Nanobody design against 6-carboxy-5,6,7,8-tetrahydropterin synthase

Target, bacterial 6-carboxy-5,6,7,8-tetrahydropterin synthase: MRIYKEFKFDAAHRLTQVDEGHKCGNLHGHTFVLEVHLEGDVDPSRGWILDFNVLCDAVNPIMDQLDHSVLNDMEGIGNPTSENLSVWFWDKLKPQLPQLAQIVIKESPTSGCIYCGD

Starting nanobody, numbered sequentially along the chain: QVKLEESGGGLVQAGGSLRLSCAASGSISNIYIMGWFRQAPGKEREFVADIYTIPGFTYYADSVKGRFTIYRDNYKNTVYLQMNSLKPEDTAVYYCNALDIIKNQNYWGQGTQVTVSS

Computed backbone of the complex, before any changes:
């Protein structure tokens, strides 16, 4: 069984893989959507896979760091592509959330990066 | 195998305090949650408090919030329940619990009696 929650943050980033001669390397502000997916069996003693409050308490401090930030300045992200952000979120969350199964990062409603670890 | 040994139960007057201890031993590397449940005579076992291994989040049943504190010794595999402002309705057998989230397996102690006299 899988549960998930969506989180939003506003941040700016510069991407290095743009055409020369354009100002595409300038800072761009976006609303990012993060989906955090947990997979496991229902714990018969507690009646859930994990309490959503635990999921929020793990993720919200990271959202607070990223909100209204420049992602290029964040330690360990590198070039802040959706792919690199997805890996970065996974590495931050997996120790706290052993049931972590999937990270999704979206910069638009119709496209995103899905990362499932490895 | 995970083995849980509770101690610290007893008889106390209303308004008093007790501290329960639960020592965990055996194959404890995958223990994600430790906590306390209680069972009064003729009632079902009910949740009291949880502590998460990383980063140490704590959660309480509404009936004990502000009176009970769960905490962990960082250098021991021991979880404590500090019970303050005890009431007669807190009278129960208190069970230590541990969840191995990989095996989806709950482990239980033998229980320790707490009796609160009016």
């Amino acid at each position: 069984m899988r549960i998930y929650k969506e989180f939003k943050f506003d941040a700016a980033h510069r991407l290095t893989q743009v055409d020369e001669g354009h100002k595409c390397g300038n800072l761009h502000g976006h609303t990012f959507v993060l989906e955090v997916h947990l997979e496991g069996d229902v714990d018969p003693s507690r009646g859930w896979i994990l309490d959503f409050n635990v999921l929020c308490d793990a993720v919200n401090p990271i959202m607070d760091q990223l909100d209204h930030s420049v992602l290029n300045d964040m330690e360990g992200i590198g070039n802040p592509t959706s792919e690199n952000l997805s890996v970065w979120f996974w590495d931050k969350l997996k120790p706290q959330l052993p049931q972590l199964a999937q990270i999704v990062i979206k910069e638009s409603p119709t496209s995103g990066c899905i990362y499932c670890g490895d | 195998q995970v083995k849980l040994e509770e101690s610290g139960g007893g008889l106390v007057q209303a308004g008093g305090s007790l501290r329960l201890s639960c020592a965990a031993s055996g194959s404890i590397s995958n223990i994600y949650i430790m906590g306390w449940f209680r069972q009064a005579p003729g009632k079902e076992r009910e949740f009291v408090a949880d502590i998460y291994t990383i980063p140490g989040f704590t959660y309480y049943a509404d009936s004990v919030k502000g009176r009970f504190t769960i905490y962990r010794d960082n250098y021991k595999n021991t979880v404590y329940l500090q019970m303050n402002s005890l009431k007669p309705e807190d009278t129960a057998v208190y069970y230590c619990n541990a969840l191995d989230i990989i095996k989806n397996q709950n482990y239980w102690g033998q229980g320790t009696q707490v009796t609160v006299s009016s």

All structures and effects on binding here were computational predictions, not measurements.

The first variant changed the binder's tyrosine 59 to asparagine (CDR2) and asparagine 97 to serine (CDR3). Tyr59 had touched the target's Val54 and hydrogen-bonded to its Asp57, while Asn97 bonded to its Arg46. Predicted affinity came out far behind the starting design. No reliable binding arrangement emerged, perhaps because the shorter side chains could not reach those partners.

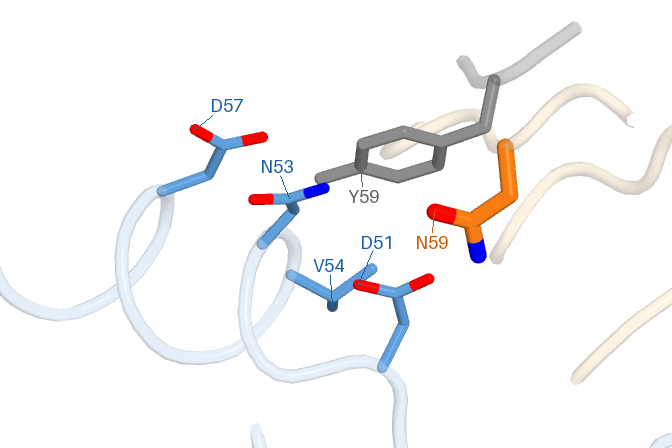
Tyrosine 59 to asparagine near target Val54 and Asp57, with the old side chain gray, the new one orange and target residues blue. Dashes in these pictures mark polar contacts in a single prediction; the description keeps to bonds found in a majority of the models.

Next came phenylalanine 57 to leucine (CDR2) and asparagine 104 to threonine (CDR3). The old residues had contacted the target's helical Asp57 and Ala58 and its loop residue Asp41, respectively. Predicted affinity increased, and this became the running best. Leu57 kept only the Asp57 contact, while Thr104 reached both Asp41 and Asp43. Compact side chains may have fitted better, though neither substitution was tested alone.

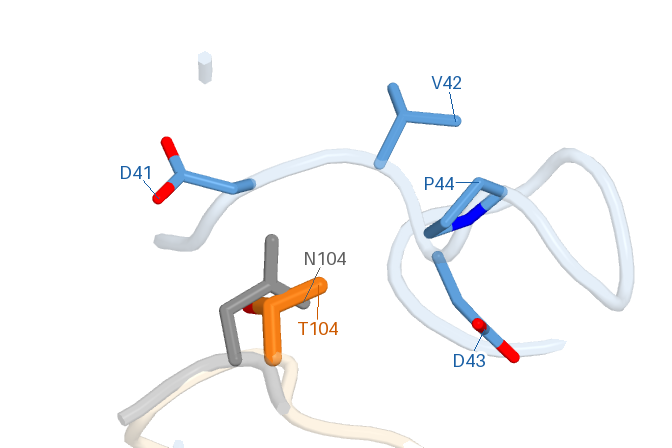
Asparagine 104 to threonine near target Asp41 and Asp43.

Tyrosine 52 to valine was paired with tyrosine 59 to alanine. Both CDR2 rings had rested on the target's Val54, and Tyr59 also bonded to Asp57 and the Asn53 backbone. The modelled binder gripped the target far worse. Its placement became uncertain, probably because little remained to cover the hydrophobic Val54.

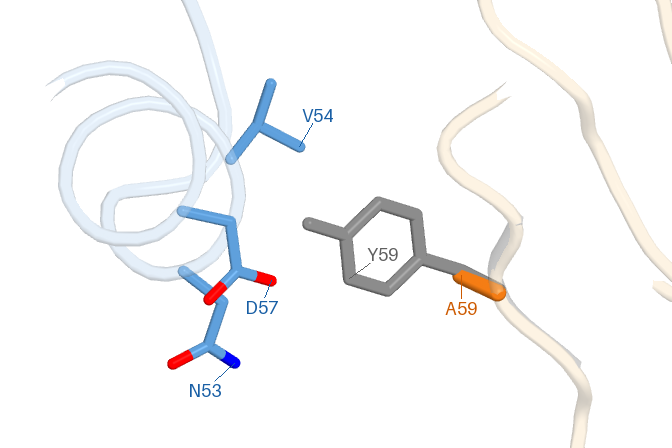
Tyrosine 59 to alanine, overlaid on the earlier design's pose, near target Asn53, Val54 and Asp57.

Tyrosine 32 to proline (CDR1) came with tyrosine 59 to tryptophan. Tyr32 had touched the target's Pro98 and bonded to its Gln96 backbone, while Tyr59 engaged Asn53, Val54 and Asp57. The predicted outcome was a large loss against the running best. Pro32 made no lasting contact and Trp59 kept only Val54, suggesting that ring bulk could not replace the tyrosines' hydrogen bonds.

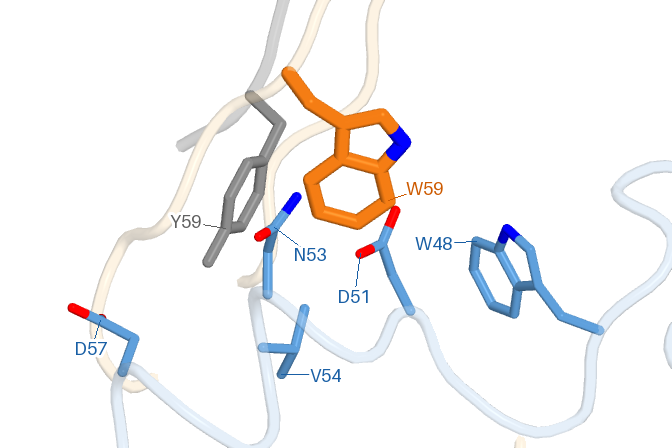
Tyrosine 59 to tryptophan near target Asn53, Val54 and Asp57.

Another variant combined tyrosine 59 to valine, at the target's Val54 helix, with threonine 104 to arginine, where threonine had touched its Asp41 and Asp43. Computed affinity fell far behind the running best. Arg104 formed a salt bridge with Asp41, but Val59 touched only Asp51, and the binder's Tyr32 and Ile54 stopped packing against Gln96. The charge pair apparently could not offset those losses.

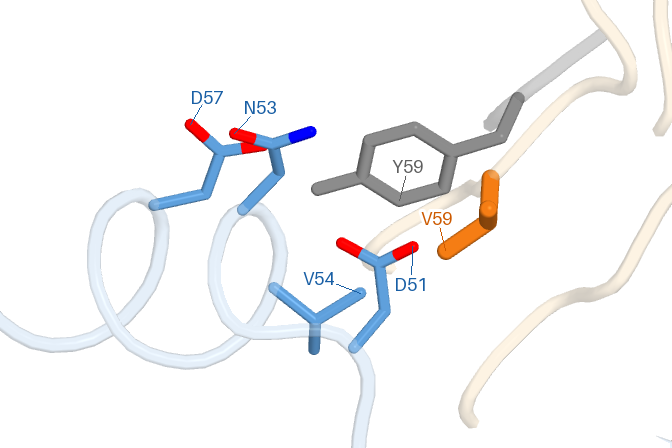
Valine replacing tyrosine 59 near target Asp51, Val54 and Asp57.

Aspartate 50 to glutamine (CDR2) was tried with tyrosine 52 to valine. Asp50 had formed a salt bridge with the target's Arg46, and Tyr52 lay against its Val54. Predicted affinity decreased sharply. Gln50 still hydrogen-bonded to Arg46 and Val52 still touched Val54, so the likely cost was the missing charge, the smaller nonpolar surface, or both.

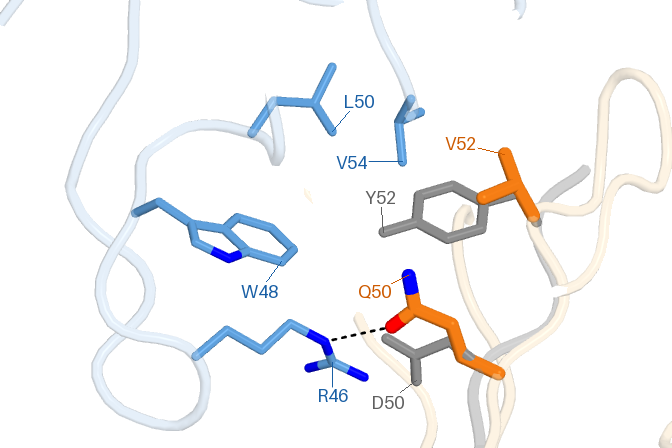
Aspartate 50 to glutamine and tyrosine 52 to valine near target Arg46 and Val54.

Proline 55 to leucine (CDR2) accompanied isoleucine 102 to leucine (CDR3). Pro55 had no persistent target contact, and Ile102 touched the target's Pro98. This binder was predicted to grip better and became the running best. Leu55 reached Ala58 and Gln96, taking over the latter from the binder's Ile54, and Leu102 added Gln99. Either leucine could have helped by extending nonpolar packing.

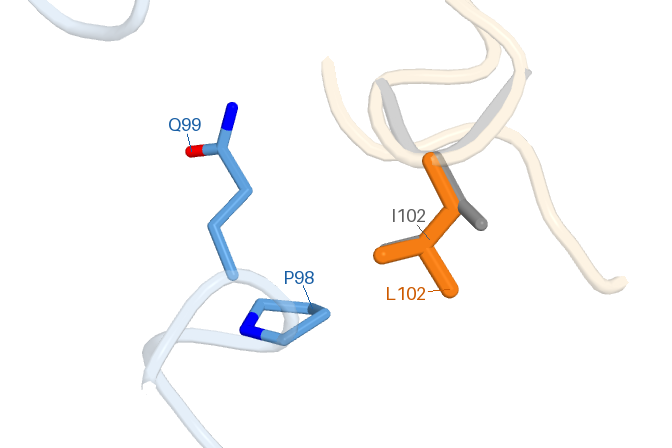
Isoleucine 102 to leucine near target Pro98 and Gln99.

Leucine 55 to histidine was combined with leucine 57 to phenylalanine. Leu55 had contacted the target's Ala58 and Gln96, and Leu57 its Asp57. The computed result was a loss. His55 only grazed Gln96, and Phe57 reached nothing new. A polar ring probably covered Ala58 less well, although reverting position 57 may also have mattered.

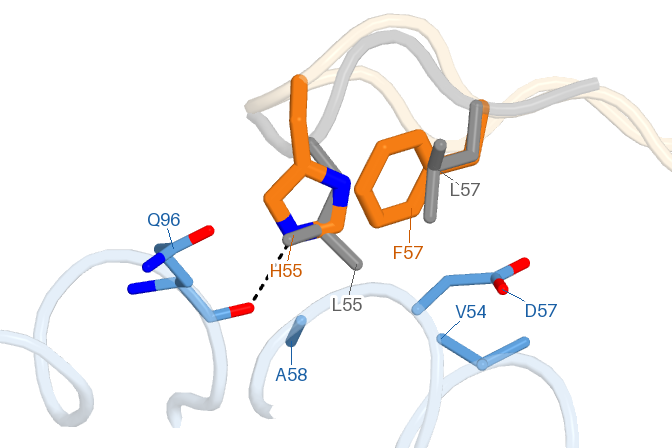
Leucine 55 to histidine and leucine 57 to phenylalanine near target Asp57, Ala58 and Gln96.

Leucine 55 to histidine, again at the target's Ala58 and Gln96, was then paired with asparagine 106 to aspartate (CDR3). Asn106 had hydrogen-bonded to the target's Asp43, Ser45 and Arg46. Predicted affinity came out far behind the running best. His55 bonded to Gln96 but missed Ala58, and the binder's Tyr32 lost its backbone bond. Asp106 gained a salt bridge with Arg46 but sat near Asp43, where repulsion plausibly outweighed it.

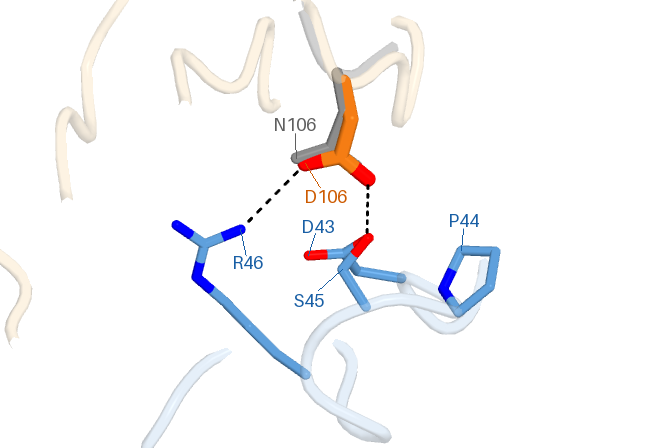
Asparagine 106 to aspartate near target Asp43, Ser45 and Arg46.

Leucine 55 to tyrosine came with leucine 99 to valine (CDR3). The former had touched the target's Ala58 and Gln96, the latter its Asp43. Modelled affinity decreased greatly. Tyr55 traded Ala58 for Pro95, the binder's Tyr32 lost its bond to Gln96, and Val99 merely brushed Asp43 and Arg46. Tyrosine may have been too bulky and valine too short.

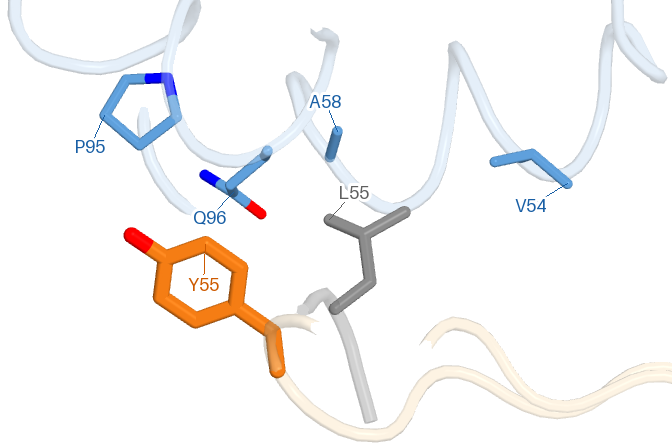
Leucine 55 to tyrosine near target Ala58, Pro95 and Gln96.

Leucine 102 to tryptophan and threonine 104 to glutamine followed. Leu102 had contacted the target's Pro98 and Gln99, and Thr104 its Asp41 and Asp43. The binder was predicted to grip worse. Trp102 retained only Pro98 and Gln104 only Asp41, so the larger side chains seemed to fit these loops less closely.

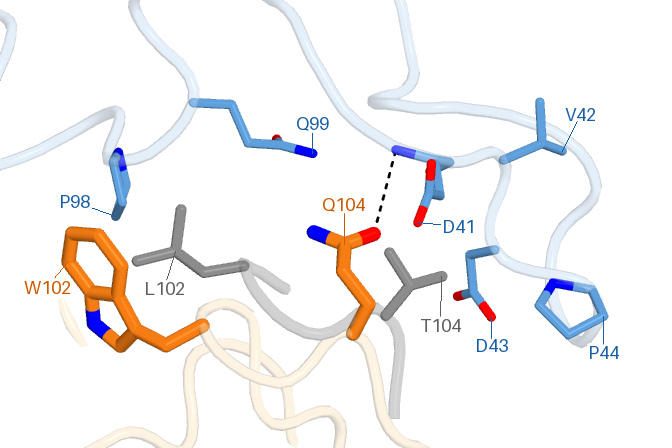
Leucine 102 to tryptophan and threonine 104 to glutamine near target Asp41, Asp43, Pro98 and Gln99.

Tyrosine 59 to leucine was tested with leucine 99 to tyrosine. Tyr59 had engaged the target's Val54 and Asp57, and Leu99 its Asp43. The predicted outcome was a large loss. Tyr99 kept the Asp43 contact. Leu59 touched Trp48, Asp51 and Val54 but could not hydrogen-bond to Asp57, a likely cost shared by every replacement at this position.

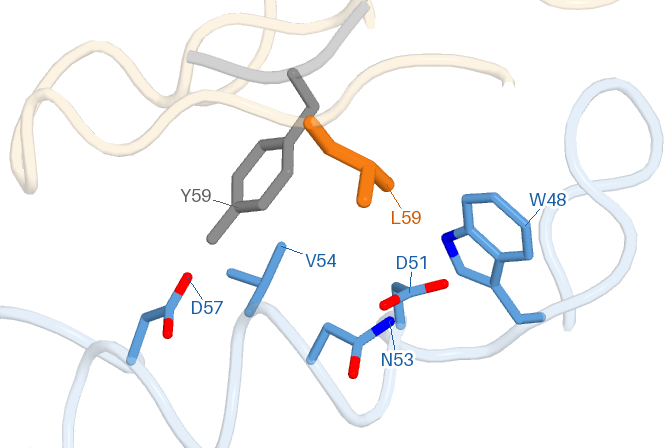
Tyrosine 59 to leucine near target Trp48, Asp51, Val54 and Asp57.

Threonine 53 to isoleucine (CDR2) was combined with leucine 99 to tyrosine. Thr53 had no stable target contact, while Leu99 touched the target's Asp43. Computed affinity came out ahead, making this the running best. Ile53 also stayed off the target, Tyr99 lay against Asp43, and the binder's Ile101 picked up Pro98 as other CDR3 contacts slipped. The contacts did not explain the gain, but it pointed to Leu59 as the previous variant's problem.

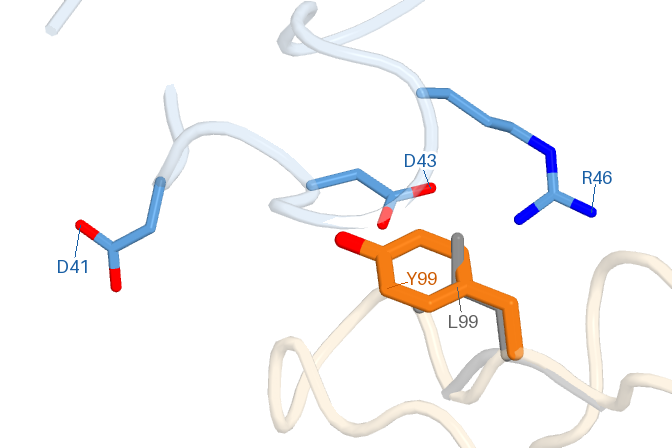
Leucine 99 to tyrosine near target Asp41, Asp43 and Arg46.

Tyrosine 32 to glycine was paired with isoleucine 101 to phenylalanine (CDR3). Tyr32 had held the target's Gln96 backbone and Pro98, and Ile101 touched Pro98 and Gln99. Predicted affinity decreased. Phe101 kept both contacts, but Gly32 had none and the binder's Leu102 left Pro98. Removing the tyrosine seemed the likelier cause.

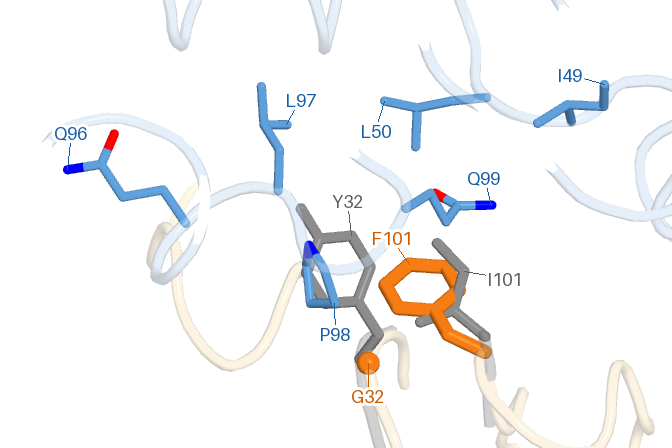
Tyrosine 32 to glycine and isoleucine 101 to phenylalanine near target Gln96, Pro98 and Gln99.

Leucine 57 to methionine came with asparagine 106 to aspartate. Leu57 had touched the target's Asp57, and Asn106 bonded to its Asp43 and Ser45. The modelled grip was worse. Met57 preserved its contact, while Asp106 again paired with Arg46 and crowded Asp43, consistent with a penalty for like charges.

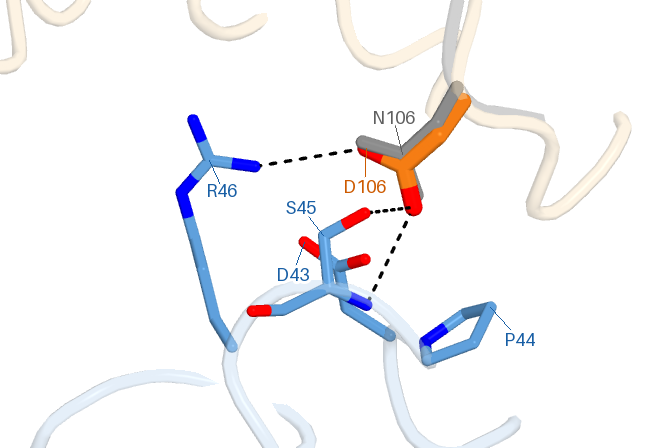
Aspartate replacing asparagine 106 near target Asp43, Ser45 and Arg46.

Tyrosine 52 to leucine was tried with leucine 57 to glycine. The old residues had rested on the target's Val54 and Asp57, respectively. The predicted result was a large loss. Leu52 still touched Val54, but Gly57 had no lasting contact. Reduced coverage of the helix and a more flexible CDR2 could both have contributed.

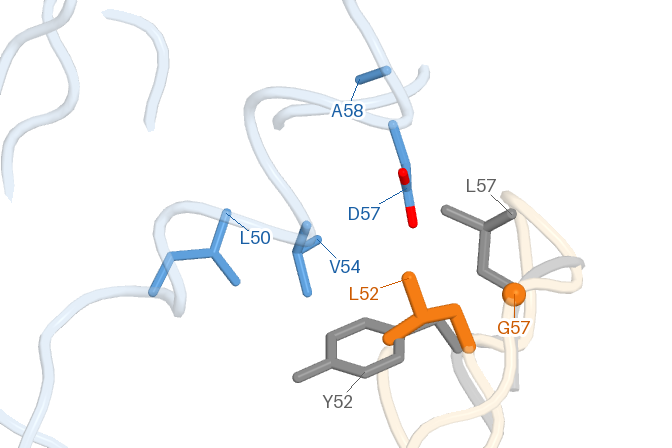
Tyrosine 52 to leucine and leucine 57 to glycine near target Val54 and Asp57.

The best design overall carried Ile53, Leu55, Leu57, Tyr99, Leu102 and Thr104. It had a confidently modelled interface and was predicted to bind far better than the start.

Final sequence: QVKLEESGGGLVQAGGSLRLSCAASGSISNIYIMGWFRQAPGKEREFVADIYIILGLTYYADSVKGRFTIYRDNYKNTVYLQMNSLKPEDTAVYYCNAYDILKTQNYWGQGTQVTVSS

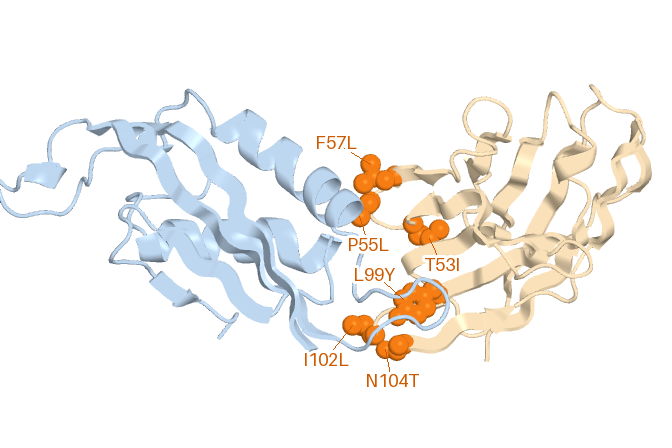
The final complex, with the target pale blue, the binder pale orange and side chains differing from the start as orange spheres.

Although substitutions were only tested in pairs, the predictions favored a consistent pattern. The target's Val54 and Asp57 helix was best met by binder tyrosines at 52 and 59, the latter supplying a hydrogen bond, with leucine at 57. Its Ala58 and the Gln96 to Gln99 stretch suited Tyr32 and aliphatic side chains at 55, 101 and 102. Its Asp41 to Arg46 loop suited Asp50 and Asn97 facing the arginine, with uncharged Tyr99, Thr104 and Asn106 beside the aspartates. The predictions argued against replacing Tyr32, Tyr52 or Tyr59, putting histidine or tyrosine at 55, and placing negative charge beside the target's Asp43.